The target was a bacterial DUF5758 domain-containing protein.

Target sequence: MQCPETGTYTAYKKANNLIVELEIPYDALRSSATSRKCRASKAKVISITDLAGHPAGDRVLSDYAYSPKIEYIVGQTIEIPNFDTNRWRECAPGIHHYITREEAVKHEN

Starting minibinder sequence: QPTLLDLHKDIAKKAKKKGISNVDDLIDFYEDKLDKFDLNVDIKKKKGYIYTDEYSFYAPKPEEAFKIELDKNKIKVTKVPPQ

In silico complex, binder last:
């Protein structure tokens, strides 16, 4: 499994060429399948850094083509009421993330 | 600015070029291509076609939906009403 099956863990996601550090709390639903990408039902935004790891402020607006823009704000907890428990649907609703910072940095769209 | 319909049509063109001819391979191809855009998509398998239901990040219901049909030498994409 890419993500831990239980417990609190740190995760990372790219947004607008910055890296958002997330805390996935112990009571979050979580899912992963065969790719390195994971999904969670909730996450707390811990920090935002540039690709090199330097602090980059306390908020970022995502810039993915075709998807709605999402603002990540340090200190905010995001909950996904539509989380899909089917682990074999890797792009299904959820907070998509990687377990390591390096993987998030390498994410391409 | 390209739309979700444009994206689904572009993916269909690439799937046809790759010779995809069954629903399971079509699902896998769409999942791979959609993953790059941080999209929240529920894919429903049918006989000879799939539906994709597109969610905004927090939405309890899909906001757009598409039908992607395998028909001999074609893969046809249609925007349909969401559930």
């Amino acid at each position: 499994m890419q993500c831990p099956e239980t417990g609190t863990y740190t995760a990372y996601k790219k947004a607008n060429n910055l890296i958002v550090e997330l805390e996935i709390p112990y009571d979050a639903l979580r899912s992963s399948a065969t790719s390195r990408k994971c999904r969670a039902s909730k996450a707390k935004v811990i920090s935002i850094t540039d690709l090199a790891g330097h602090p980059a402020g306390d908020r970022v607006l995502s810039d993915y083509a075709y998807s709605p823009k999402i603002e990540y704000i340090v200190g905010q907890t995001i909950e996904i009421p539509n989380f899909d428990t089917n682990r074999w649907r890797e792009c299904a609703p959820g907070i998509h993330h990687y377990i390591t910072r390096e993987e998030a940095v390498k994410h391409e769209n | 600015q390209p739309t979700l319909l444009d994206l689904h049509k572009d993916i269909a063109k690439k799937a046809k070029k790759k010779g995809i001819s069954n629903v399971d391979d079509l699902i896998d191809f769409y999942e791979d291509k959609l993953d790059k855009f941080d999209l929240n998509v529920d894919i429903k398998k049918k006989k000879g076609y799939i539906y994709t239901d597109e969610y905004s990040f927090y939405a309890p219901k899909p906001e757009e939906a598409f039908k992607i049909e395998l028909d001999k030498n074609k893969i046809k994409v249609t925007k349909v009403p969401p559930q």

All structures were predicted, and each mutation's effect was inferred from a model's score for the interface rather than measured.

The first round made D35W/F57P in the binder. Asp35, in helix 2, had formed a salt bridge with target Lys37, while loop residue Phe57 lay against target Ile70, Ile78 and Ile80. The pair was far superior by the score and was kept. Trp35 spread across target Lys37, Glu90, Cys91 and His96 and hydrogen-bonded to Tyr98; Pro57 met target Pro68 and Ile70. The indole's broad footprint probably helped, though neither mutation was tested alone.

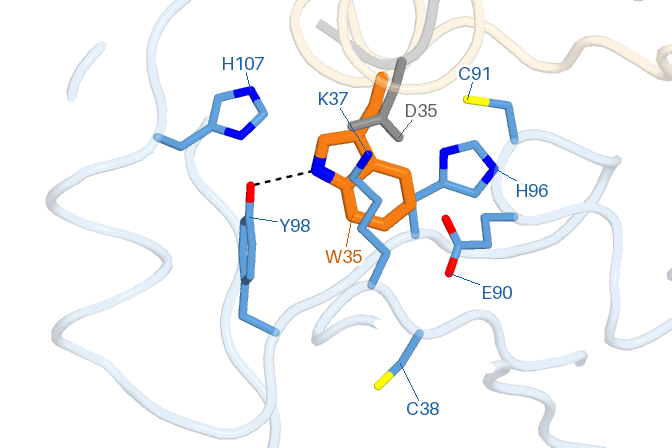
D35W beside target Lys37, Cys91, His96 and Tyr98, with the old side chain gray, the new one orange and target residues blue. Dashes in these pictures mark polar contacts in a single prediction; only those that persist from model to model count as bonds in the text.

Round 2 tried P2D/N40S. Pro2, near the N-terminus, had rested on target Tyr66, and Asn40, in strand 1, had touched target Pro93 and hydrogen-bonded to His96 and the Gly94 backbone. Predicted binding diminished. Ser40 retained only Pro93, and Asp2 found no steady partner, perhaps because a carboxylate suits an aromatic face poorly.

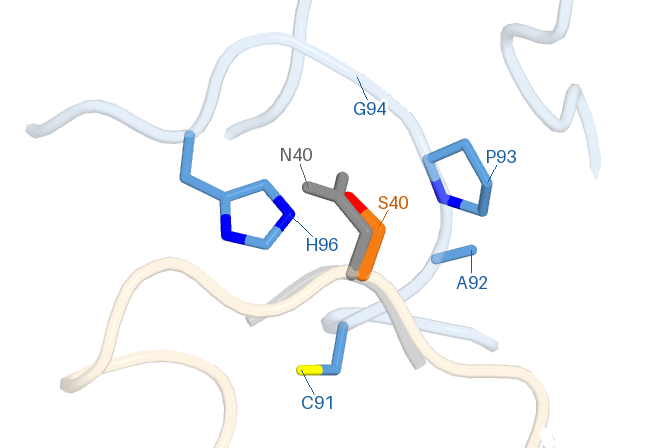
N40S near target Pro93, Gly94 and His96.

In L4K/P60A, helix 1 residue Leu4 had contacted target Tyr66, and loop residue Pro60 had grazed target Asn82. The score was essentially unchanged, and neither mutation was retained. Both contacts survived, lysine's methylenes presumably standing in for leucine.

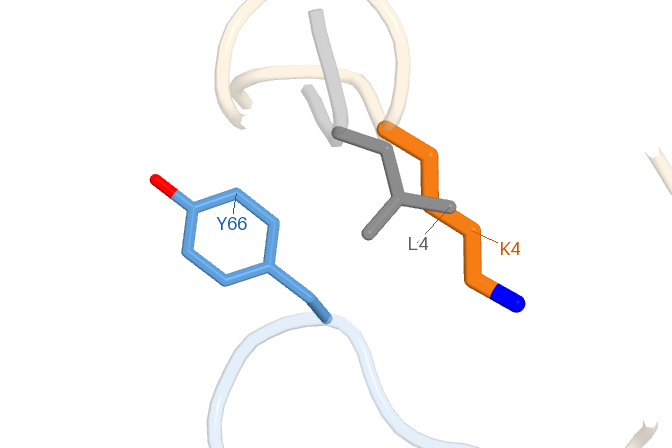
L4K beside target Tyr66.

L4F/V41A revisited Leu4 and changed Val41, whose strand 1 backbone hydrogen-bonded to target Cys91 and Ala92. It scored level with the best design so far and was set aside. Phe4 still reached target Tyr66, and Ala41 kept the backbone bonds, which need no particular side chain.

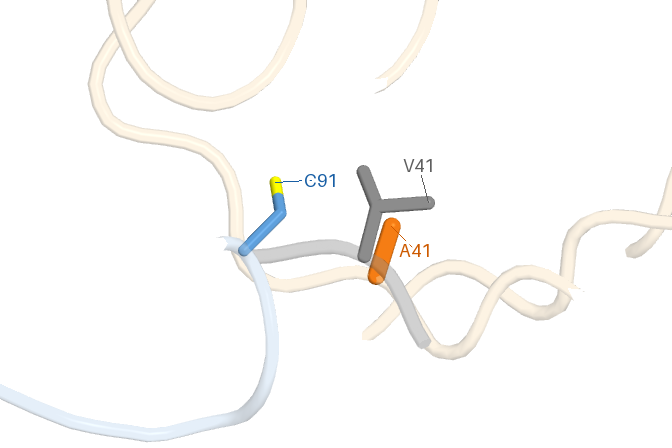
V41A beside target Cys91.

Round 5 combined E54M/P57H/A59L. Glu54, in strand 2, had no steady partner, Pro57 touched target Pro68 and Ile70, and the backbone of loop residue Ala59 bonded to target Asn82. The trio was predicted to boost binding and became the best design so far. All three positions kept the same contacts, leaving the gain largely unexplained.

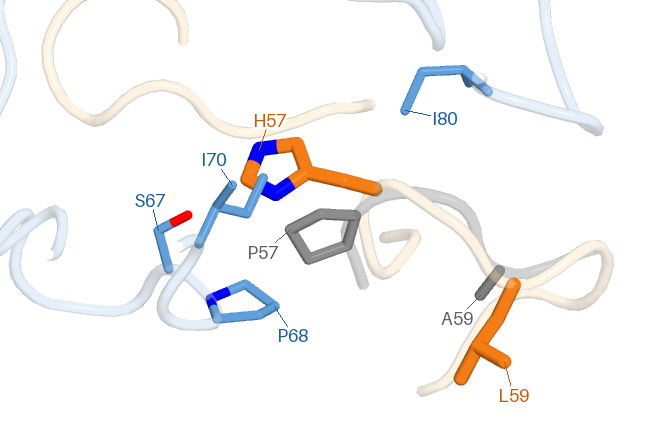
P57H and A59L near target Pro68, Ile70 and Ile80.

Next came L5E/L59S, changing Leu5, which had no steady target contact in helix 1, and Leu59, with its backbone bond to target Asn82. This was inferior by the score. Ser59 preserved the bond and Glu5 stayed off the target, so the contacts offered no clear cause.

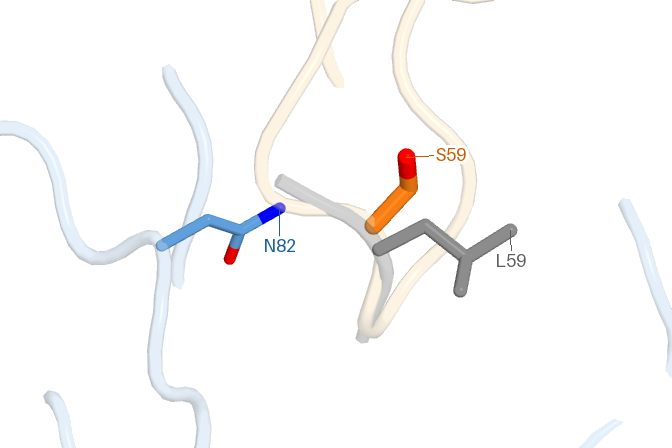
L59S beside target Asn82.

W35D/H57P/L59S replaced Trp35, which covered target Lys37, Cys91, His96 and Tyr98, along with His57 by target Pro68 and Ile70 and Leu59 by target Asn82. Predicted binding fell sharply. Positions 57 and 59 held their contacts, but Asp35 gave up the aromatic neighbours and, although it paired with target Lys37, sat near the like-charged Glu90. A salt bridge seemed a poor substitute for the indole.

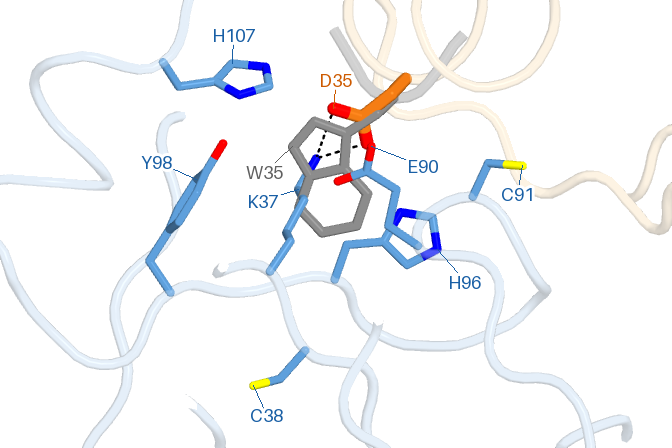
W35D among target Lys37, Glu90, His96 and Tyr98.

Round 8 made L4H/K36Y/L59I. Leu4 had skimmed target Tyr66, and Leu59 had its Asn82 bond. Lys36, in helix 2, had paired with target Glu108, touched Asn109 and made a backbone bond to His107. The variant scored as inferior. His4 gained a bond to the target's Tyr66 backbone, but Tyr36 could not form the salt bridge and Ile59 lost its bond; either loss may have mattered.

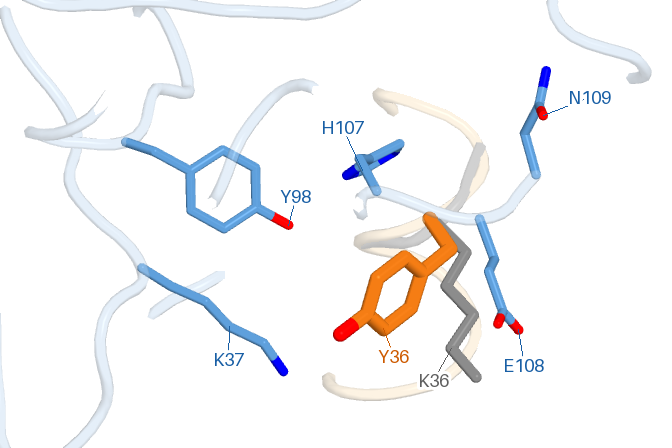
K36Y near target His107, Glu108 and Asn109.

P2G/L39Q altered two loop residues touching target Tyr66, with Leu39 also reaching Ser67. The model predicted greatly diminished binding. Gly2 only brushed target Ala65, and Gln39 made a backbone bond to target His96 instead. Stripping two nonpolar contacts from the tyrosine was the likely cost.

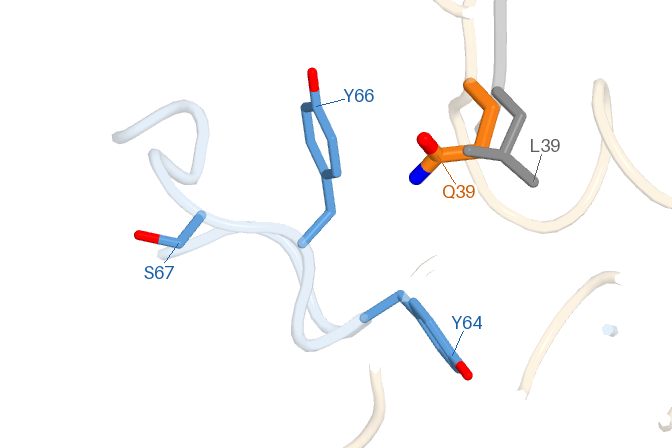
L39Q near target Tyr64, Tyr66 and Ser67.

In L4D/Y58F, both original residues were peripheral, Leu4 at target Tyr66 and loop residue Tyr58 at target Pro81 and Asn82. The result was far inferior by the score. Asp4 and Phe58 also made only glancing contacts, which did not explain so large a drop.

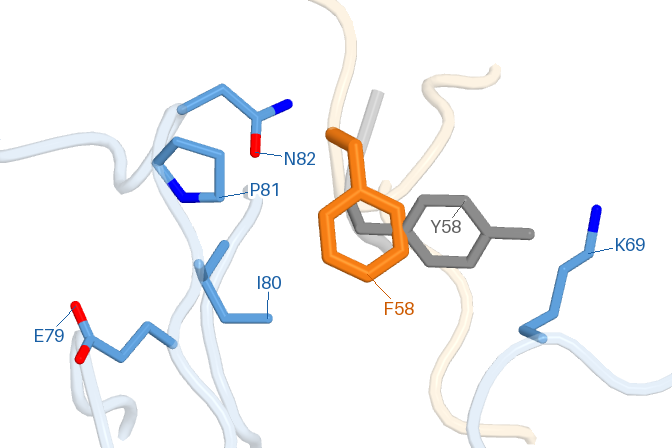
Y58F near target Ile80, Pro81 and Asn82.

Round 11 tested L7F/D38E. Leu7, in helix 1, had leaned on target Tyr66; loop residue Asp38 had paired with target Lys13, touched Tyr64 and made a backbone bond to Ser67. Binding was predicted to diminish greatly. Phe7 kept its contact, while Glu38 kept the salt bridge, added target His96 and lost the Ser67 bond. Both side chains were larger, so fit may have been the trouble.

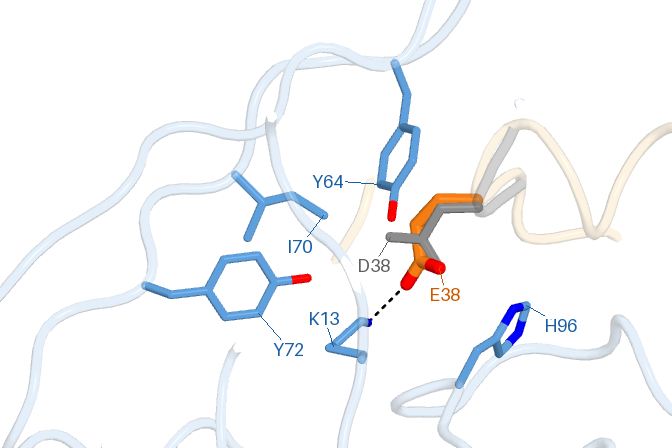
D38E near target Lys13, Tyr64 and His96.

P2D/I27R changed Pro2, on target Tyr66, and Ile27, in helix 2 at the fringe of target Arg89. It proved far inferior by the score. Asp2 again lost the tyrosine, and Arg27 brushed target Trp88 and Arg89, possibly adding charge repulsion.

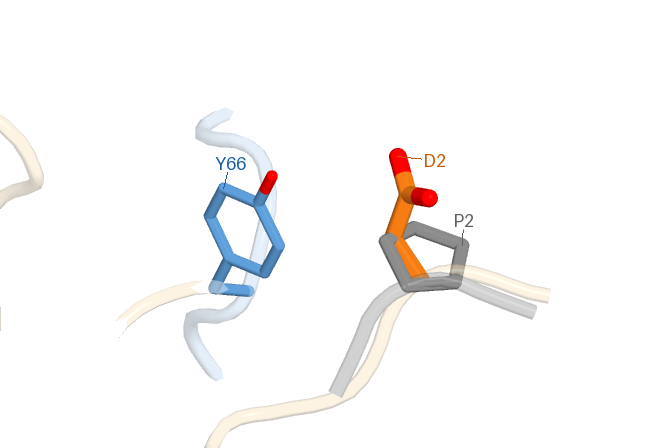
P2D beside target Tyr66.

Then came E31V/F37L/S56G. In helix 2, Glu31 had paired with target Arg89, bonded to the Glu90 backbone and touched Cys91, while Phe37 covered target Ala65 and Tyr66. Ser56 had skirted target Pro68 and Asn82. Predicted binding dropped steeply. Val31 met only target Lys37, Leu37 lost target Ala65, and Gly56 remained peripheral. Losing the glutamate's polar bonds and the aromatic ring could both have contributed.

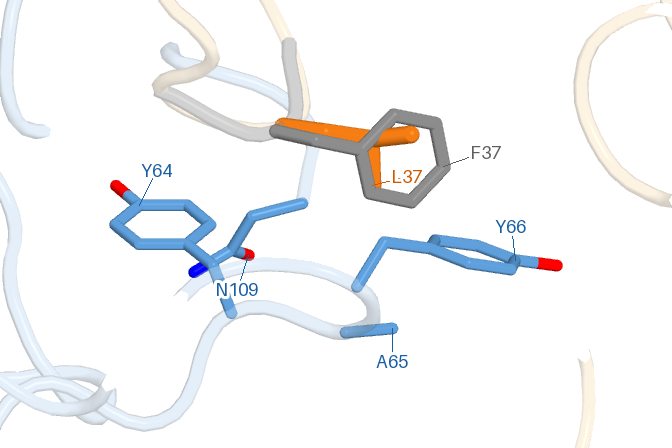
F37L near target Ala65 and Tyr66.

Round 14, P2A/L39A/P60H, trimmed Pro2 and Leu39, both on target Tyr66, and replaced Pro60 at the edge of target Asn82. The design was far inferior by the score. The model could not place it reliably, so new contacts could not be read, though thinner nonpolar cover for Tyr66 was again a plausible cause.

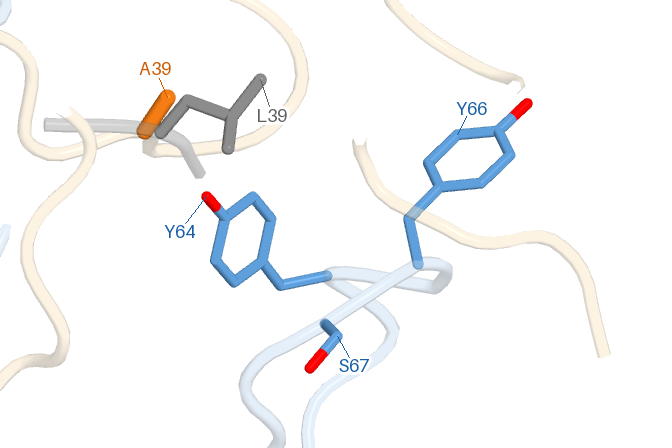
L39A near target Tyr66 and Ser67.

N40T/D42S changed strand 1, where Asn40 had touched target Ala92 and Pro93 and bonded to His96, and Asp42 had sat near target Asp84. The pair was superior by the score and was carried forward. Thr40 touched only target Pro93, which Ser42 grazed, so the His96 bond appeared dispensable. Binder Tyr58 now lay among target Ile70, Ile78, Ile80 and Ile95 and hydrogen-bonded to Tyr72. Relief of charge repulsion and threonine's strand preference may both have helped.

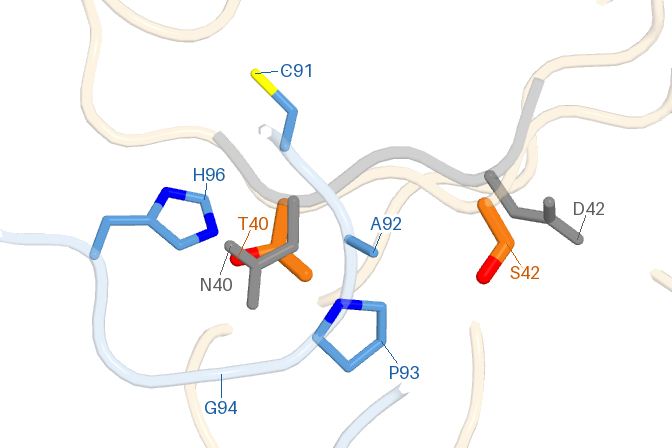
N40T and D42S near target Ala92, Pro93 and His96.

F37L/Y58D took Phe37 from target Ala65 and Tyr66, and Tyr58 from that isoleucine cluster. It was predicted to diminish binding substantially. Leu37 had no steady contact. Asp58 paired with target Lys13 and kept the Tyr72 bond but lost Ile78 and Ile80, suggesting that polar bonds could not replace the two rings.

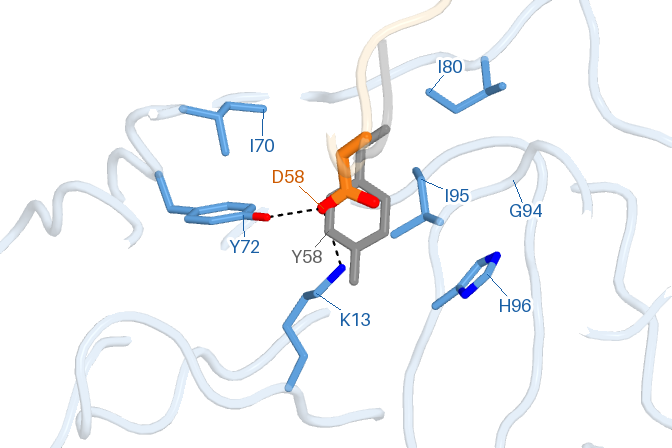
Y58D near target Lys13, Ile70, Tyr72 and Ile95, with the old binder laid onto the new pose.

Round 17 made L7Q/I27V/E31N. Leu7 had contacted target Tyr66, Ile27 had just reached target Arg89, and Glu31 had engaged target Arg89, Glu90 and Cys91. The score was far inferior, and no trustworthy binding mode emerged. Removing a nonpolar contact and a salt bridge together might explain this.

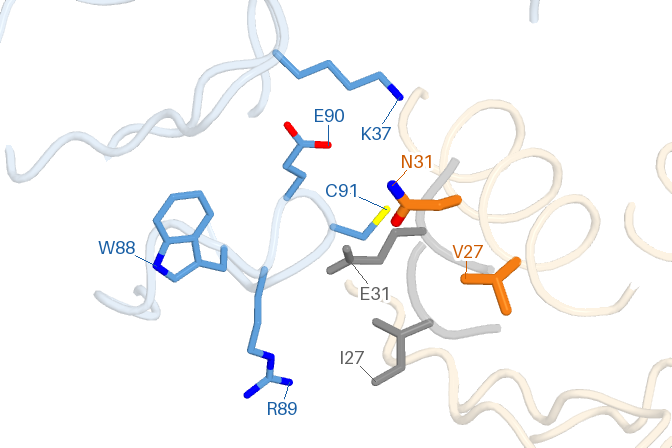
E31N and I27V near target Arg89, Glu90 and Cys91.

Y30F/Y58D changed Tyr30, in helix 2 without a steady target partner, and Tyr58, among the target's isoleucines and bonded to Tyr72. Predicted binding diminished greatly. Neither new residue held a steady contact, pointing to the loss of Tyr58's packing as the likelier cause.

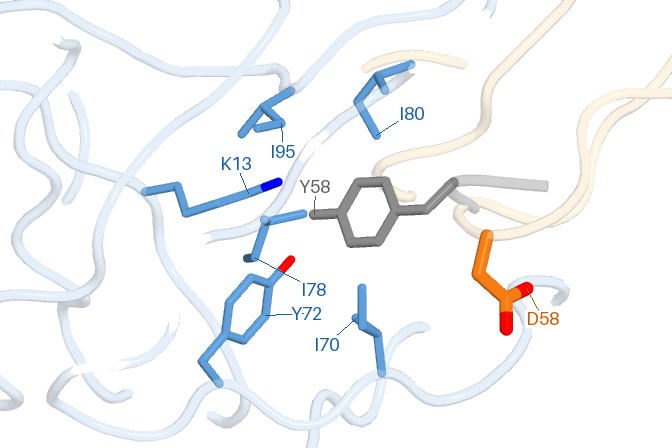
Y58D near target Ile70, Tyr72, Ile78 and Ile80.

The best design overall came from round 15 and carried D35W/N40T/D42S/E54M/F57H/A59L. It was far superior to the start by the score, with a confidently predicted interface.

Final sequence: QPTLLDLHKDIAKKAKKKGISNVDDLIDFYEDKLWKFDLTVSIKKKKGYIYTDMYSHYLPKPEEAFKIELDKNKIKVTKVPPQ

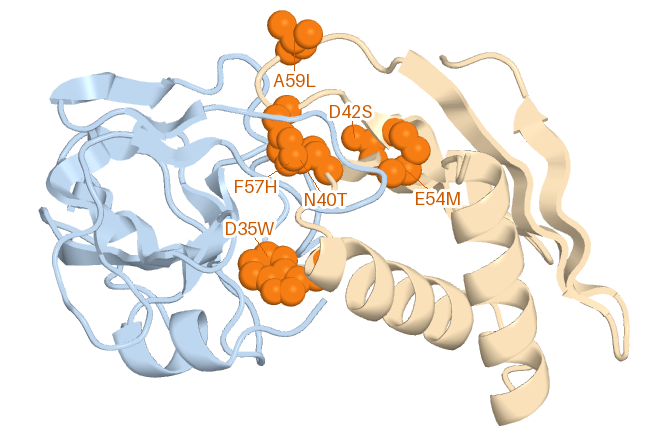
The final complex, with the target pale blue, the binder pale orange and side chains differing from the start as orange spheres.

Although mutations were always tested in combination, the predictions favored two aromatic anchors on the binder: Trp35 across target Lys37, Cys91, His96 and Tyr98, and Tyr58 among the target's isoleucines, bonded to Tyr72. They also favored nonpolar cover for target Tyr66 from Pro2, Leu7, Phe37 and Leu39. Binder acids Glu31, Asp32 and Asp38 complemented target Arg89, Lys37 and Lys13, respectively. Strand 1 did best with neutral Thr40 and Ser42 flanking the backbone bond from position 41 to target Cys91.

The predictions argued against aspartate at binder positions 2, 35 or 58, smaller or polar replacements for the residues covering target Tyr66, and loss of Glu31's charge. An acid near target Asp84 also seemed best avoided, and even enlarging Leu7 and Asp38 together was disfavored.